Substitutions in a minibinder against an ArsR/SmtB family regulator

The target is a metalloregulator ArsR/SmtB family transcription factor from an unclassified Paracoccus.

Target sequence: MSGSEGIARFSLGALLFGRMSPAGLDIPTAQADPAARSAAIEEAANIFKTLGHEGRLLILCHLAQGERSVGELEGMLDARQSAVSQQLARLRIEGLVTARRDGKTIYYSLRDPRIGELLMCYARIFGNSQDRPA

Starting binder sequence: DDDDDEEKEEKKEELKEKAKDALEEIKEKYEEKLEKADDKDERYAVFFDGEEAMEDLAYKFIEEHGDELDPDDILDIAIDVFYGLIGAQ

Modelled complex:
Amino acid sequence: MSGSEGIARFSLGALLFGRMSPAGLDIPTAQADPAARSAAIEEAANIFKTLGHEGRLLILCHLAQGERSVGELEGMLDARQSAVSQQLARLRIEGLVTARRDGKTIYYSLRDPRIGELLMCYARIFGNSQDRPA
Amino acid sequence: DDDDDEEKEEKKEELKEKAKDALEEIKEKYEEKLEKADDKDERYAVFFDGEEAMEDLAYKFIEEHGDELDPDDILDIAIDVFYGLIGAQ
């Protein structure tokens, strides 16, 4: 069960074990136990796989701005009810969102604060417009 | 120990089948409710209630059978059954 199977021995390994964050990046990989480090990387990889879907990413970006009804998300995705529910179910089972019922309306919000941090990073990198002037 | 591994794998498949059967019964219940839904809001409420019921069953099944199964397998089955309820394939 070696966590150092010779993969990424300089690029990824140096970044993951470096405590001095270039450009303020602080990666939580300081586990001395190889098994704990492998589990942490596996969890992060699963989160990135979940985020790697355009519809799910869009949903999460909207939820980062605040709680949304499922009807609002349907409009934002321009998708059928079943497609919206499919993406929300995946996000919910993965623990990234939570839902509450208010009468007939279902509201969704972010559950995992780590997703909020990732979305802030995404916004800084790709959304550097700050409501750009026309 | 090969025999033990085969028995454990066979048990896991048995539990997965039992979980799927129980989840399909929940799906049938909510399909009946879905047929009675008159608008989009009612449909979403049925979806939410159905998903919640399926999650509750899946987690009870995982808790009850502990080390005899892989929780991710059961949760994947639950979401697949839920996709059948909502017509997403």

Every structure and binding outcome here is predicted in silico, not measured.

Trial 1, Y44R+A45L+F48H, underperforms the starting design in silico by a wide margin. Originally, binder Tyr44 hydrogen-bonds to target Glu74, and binder Phe48 rests against target Arg92, Ala99, Arg101 and Ile106. Losing these large rings may be costly, but the variant cannot be placed reliably. The start remains the baseline, the best design so far, on which each trial builds.

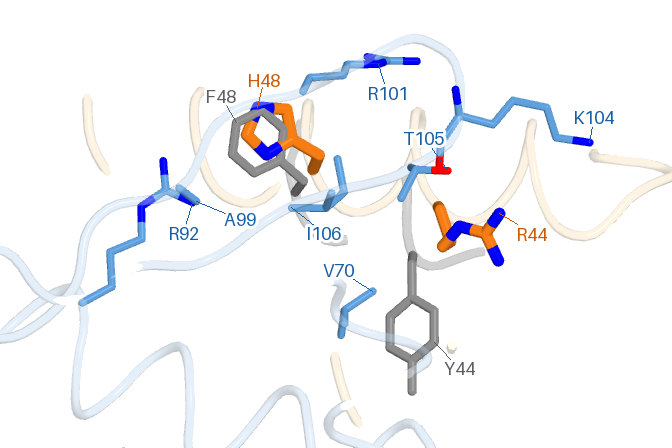
Y44R+F48H overlaid on the earlier pose, with old side chains gray, new ones orange, and target residues including Val70, Arg92 and Ile106 blue. In every panel, a dashed line is a polar contact in that particular model; the text counts only contacts that most of the models share.

Trial 2, A45L+P71R, outperforms the baseline in silico. On the binder's second helix, Ala45 hardly reached target Arg101, Lys104 and Ile106, whereas the longer leucine packs against them. On its third helix, Arg71 replaces a proline with no lasting contact, meeting target Asn46 and forming a salt bridge with target Glu94. Either the packing or the charge pair could explain the gain, and both substitutions carry forward.

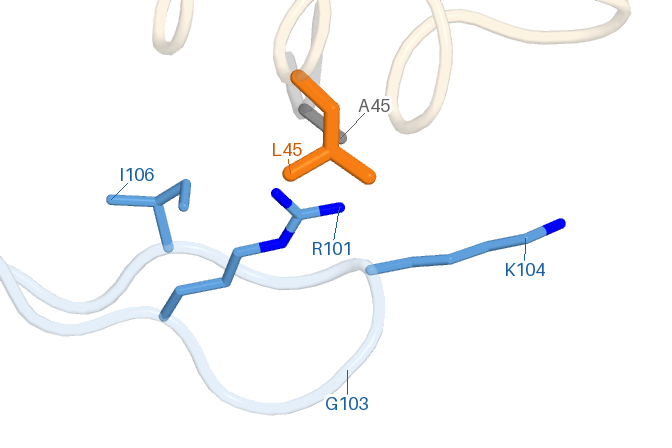
A45L beside target Arg101, Lys104 and Ile106.

Trial 3, L45R+E55Y+R71K, strongly underperforms in silico and yields no dependable pose. Arginine at binder position 45 would bring positive charge beside target Arg101 and Lys104, while tyrosine cannot keep binder Glu55's salt bridge to target Arg92. Both look more disruptive than the charge-preserving R71K.

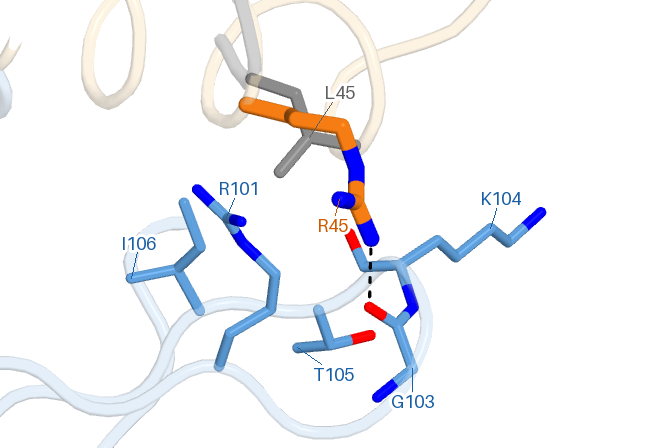
L45R near target Arg101, Lys104 and Ile106.

Trial 4 combines Y44R+Y59H+I79F and outperforms the baseline in silico. Binder Arg44 trades tyrosine's hydrogen bond to target Tyr108 for a salt bridge with target Glu74. Binder His59 stays against target Ile93 but loses a hydrogen bond to its backbone. Binder Phe79 covers target Ala89, Arg90 and Ile93, whose hydrocarbon portions plausibly suit a broad ring. All three substitutions are kept, and Y44R now seems unlikely to explain trial 1 alone.

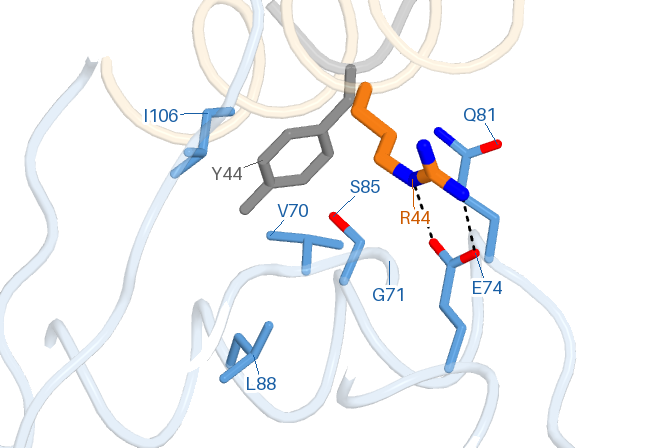
Y44R among target Val70, Glu74 and Gln81.

In trial 5, E55M+Y83F underperforms heavily in silico. Binder Met55 lies against target Arg92 and Ile93 but lacks glutamate's salt bridge to that arginine. Binder Phe83 meets target Gln86 as tyrosine did. The missing charge pair is a plausible cause, although binder Glu51 now pairs with the same arginine, and the lost tyrosine hydroxyl may also matter.

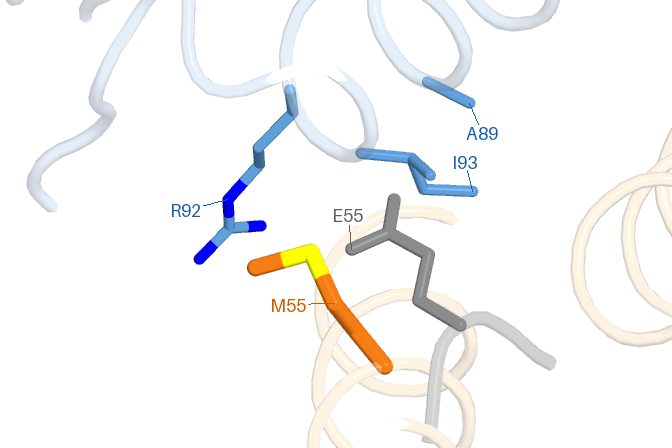
E55M beside target Ala89, Arg92 and Ile93.

Trial 6, E52Y+F79T, underperforms in silico. The small, polar Thr79 of the binder touches target Gln86 and Arg90 but gives up phenylalanine's packing against target Ala89 and Ile93. Binder position 52 only grazes the target with either side chain, so reduced nonpolar coverage at 79 seems the likelier cause.

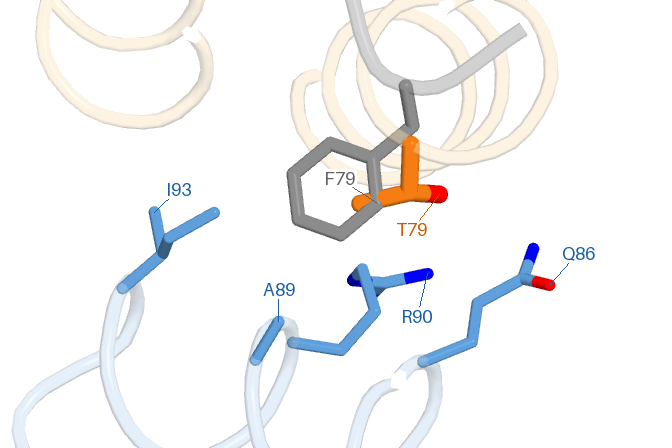
F79T facing target Gln86, Ala89, Arg90 and Ile93.

With L45E+Y83L, trial 7 greatly underperforms in silico, and the binder's placement becomes uncertain. Glutamate at binder position 45 might seem a match for target Arg101 and Lys104, but leucine's packing there and against target Ile106 may matter more than charge. Replacing binder Tyr83, which lay against target Gln86, could also contribute.

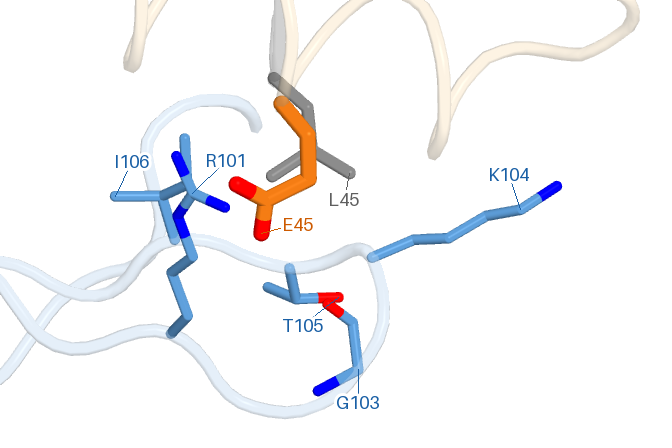
L45E overlaid on the earlier pose, near target Arg101, Lys104 and Ile106.

Trial 8, E42D+D72K, underperforms sharply in silico, with no trustworthy pose. Binder Asp72 sat close to the like-charged target Glu94 but also paired with target Lys49, so reversing its charge may swap one repulsion for another. E42D shortens the binder's partner for target Lys104 while keeping it acidic.

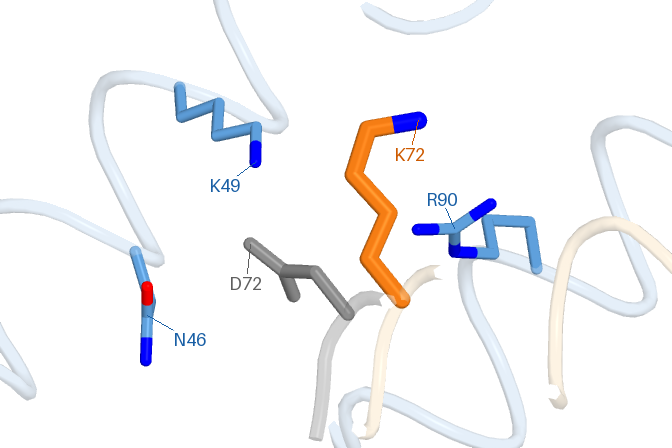
D72K overlaid on the earlier pose, near target Asn46, Lys49 and Arg90.

Trial 9 brings R71I+F79W, which underperforms in silico by a large margin. Isoleucine cannot reproduce binder Arg71's salt bridge to target Glu94, and tryptophan may be too bulky for the place binder Phe79 occupies. Without a reliable structure, both explanations stay tentative.

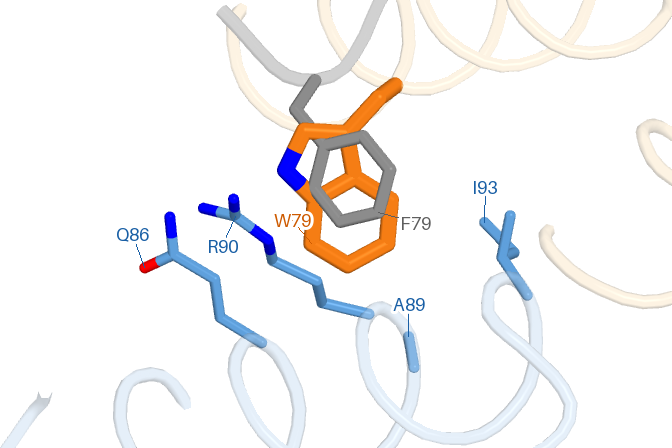
F79W beside target Ala89, Arg90 and Ile93.

In trial 10, L45V+R71M severely underperforms in silico and leaves the complex poorly defined. Valine is nonpolar but may be too short to match binder Leu45's reach to target Arg101, Lys104 and Ile106. Methionine at binder position 71 also removes the charge that paired with target Glu94.

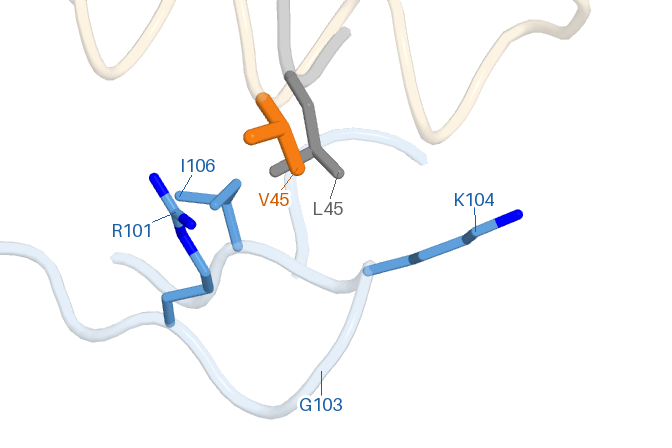
L45V facing target Arg101, Lys104 and Ile106.

Trial 11, E51S+F79S, greatly underperforms the baseline in silico. Binder Ser51 gains a hydrogen bond to target Arg92 but loses glutamate's contact with target Ser85. Binder Ser79 merely brushes target Arg90, leaving target Ala89 and Ile93 without the ring. This echoes trial 6 and suggests that position 79 needs nonpolar bulk.

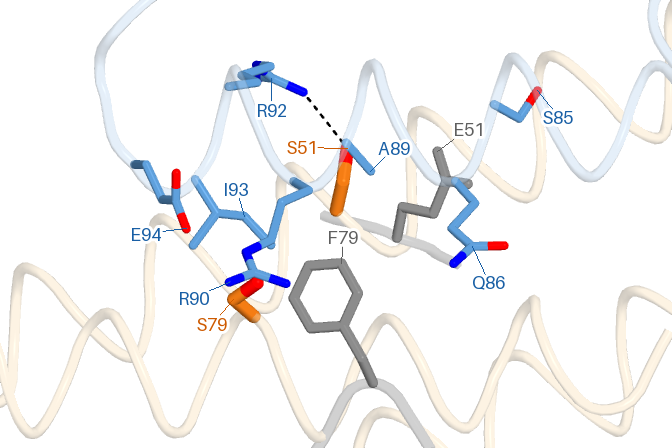
E51S+F79S near target Ser85, Ala89, Arg90 and Arg92.

Trial 12 makes E51D+H59N+F79A and underperforms heavily in silico. Each substitution shrinks a binder side chain that lay along the target helix carrying Ser85, Ala89 and Ile93. Too little packing probably remains, though no credible pose is available to check.

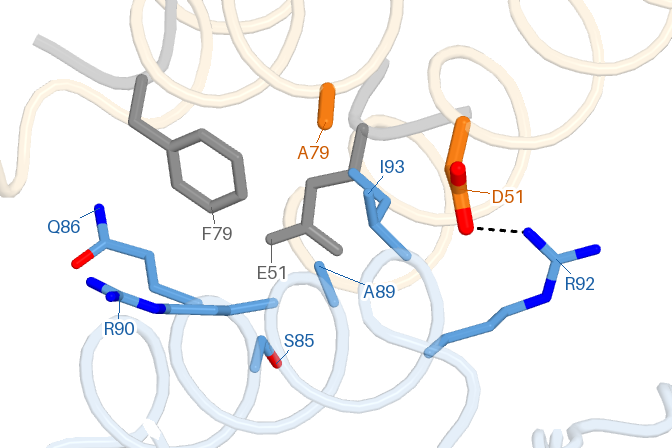
E51D+F79A beside target Ser85, Ala89 and Ile93.

In trial 13, D49M+E52K strongly underperforms in silico. Binder Asp49 formed a salt bridge with target Arg101, which methionine scarcely reaches. Binder Lys52 replaces a peripheral glutamate with positive charge close to target Arg92, and binder Leu45 slips off target Ile106. This basic stretch of the target appears to prefer acidic neighbors.

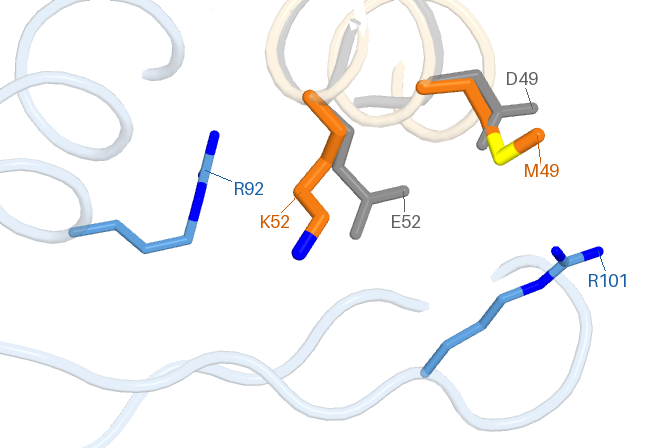
D49M+E52K near target Arg92 and Arg101.

Trial 14, R43F+E55P+A58E, underperforms in silico by a wide margin. Proline loses binder Glu55's contacts with target Arg92 and Ile93 and, lacking a backbone amide hydrogen, may distort the second helix. Binder Glu58 brings a charge against the nonpolar target Ile93, while binder position 43 stays marginal. The proline is the leading suspect, but it is not tested alone.

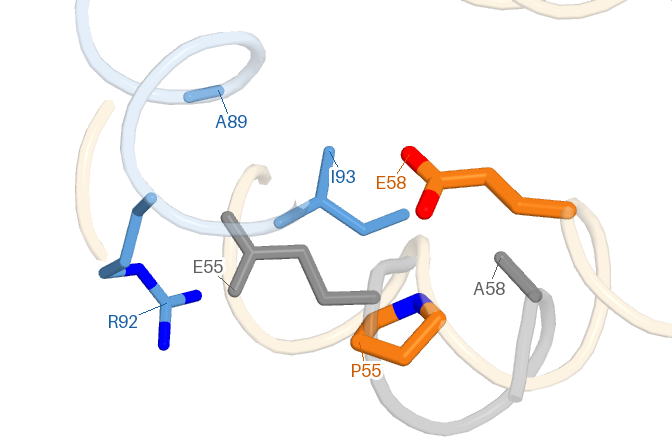
E55P+A58E beside target Ala89, Arg92 and Ile93.

Trial 15, E42D+F47L, outperforms the baseline in silico by a wide margin. Binder Asp42 keeps the salt bridge to target Lys104 without glutamate's packing. Binder Leu47 settles against target Ser85, whereas phenylalanine lay on target Gln81 and Ser82. Smaller side chains may let the helix seat better, though the contacts do not readily explain so large a gain. Both carry forward, which makes D72K the likelier problem in trial 8.

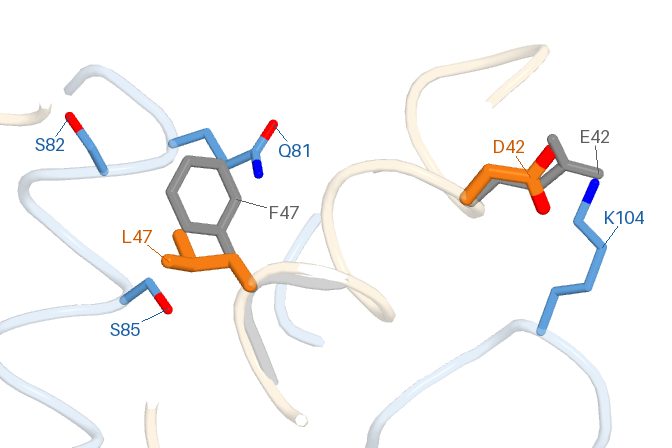
E42D+F47L with target Gln81, Ser82, Ser85 and Lys104.

In trial 16, K11Y+A88L underperforms the new baseline in silico. Binder position 11, on the first helix, has no stable target contact before or after. Binder Leu88, in a loop, gains a backbone hydrogen bond to target Ser82, which alanine only skimmed. Meanwhile binder Glu51 leaves target Ser85 for target Arg92, an indirect shift that may outweigh the new bond.

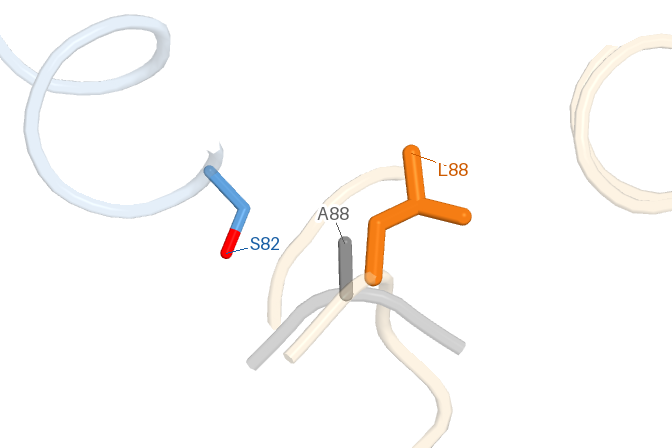
A88L beside target Ser82.

Trial 17, F48A+F79I, underperforms sharply in silico and gives no reliable placement. Alanine removes the ring that binder Phe48 laid against target Arg92, Ala99 and Ile106. Since earlier baselines accommodated isoleucine at binder position 79, losing Phe48 probably does more of the harm, consistent with trial 1.

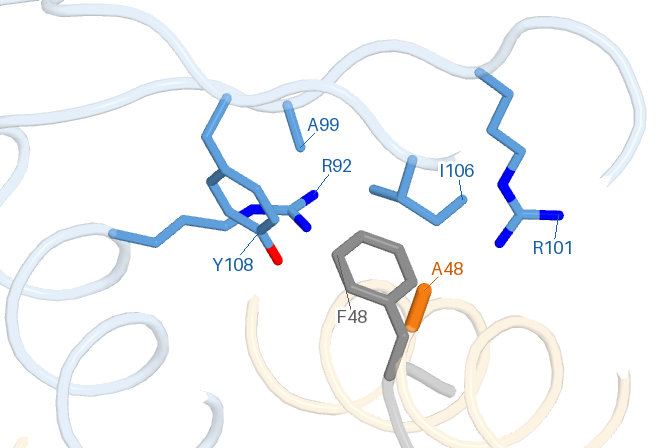
F48A among target Arg92, Ala99 and Ile106.

Trial 18, A37V+D70S+A88L, greatly underperforms in silico. These binder loop positions have little or no target contact before or after, so their own contacts do not explain the result. Binder Leu47 and Glu51 both lose hold of target Ser85, hinting that loop changes can shift the interface helix.

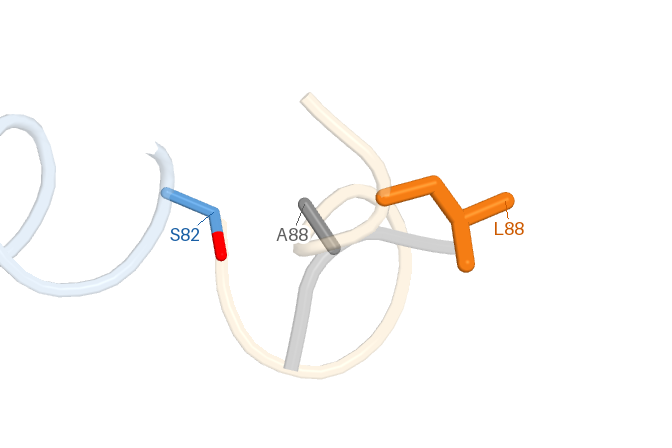
A88L near target Ser82.

The best design is that of trial 15, which carries E42D+Y44R+A45L+F47L+Y59H+P71R+I79F. It far outperforms the start in silico, and its interface is predicted with confidence.

Final binder sequence: DDDDDEEKEEKKEELKEKAKDALEEIKEKYEEKLEKADDKDDRRLVLFDGEEAMEDLAHKFIEEHGDELDRDDILDIAFDVFYGLIGAQ

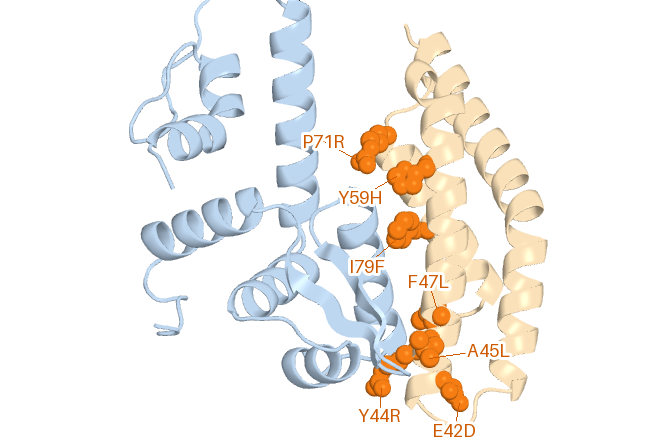
The final complex, with the target pale blue, the binder pale orange and side chains that differ from the start as orange spheres.

The predictions favor nonpolar packing from the binder's second and third helices, although substitutions always came in groups, so individual roles are inferred. Binder Leu45 and Phe48 cover the target strands around Ile106, and binder Leu75 and Phe79 cover the target helix around Arg90 and Ile93. Leucine appears to suit position 45, and phenylalanine positions 48 and 79. Binder Leu47 and Glu51 meet target Ser85, while binder His59 and Tyr83 rest on target Ile93 and Gln86, respectively.

Around this packing, the predictions favor complementary charges: binder Asp42 for target Lys104, binder Glu55 for target Arg92, binder Asp72 and Asp76 for target Arg90, and binder Arg44 and Arg71 for target Glu74 and Glu94. On the binder, they disfavor designs with charge or a shorter side chain at 45, loss of the phenylalanine at 48, small residues or tryptophan at 79, lysine at 52 or 72, or uncharged replacements at 49, 55 or 71. Even loop substitutions with little target contact can weaken predicted binding.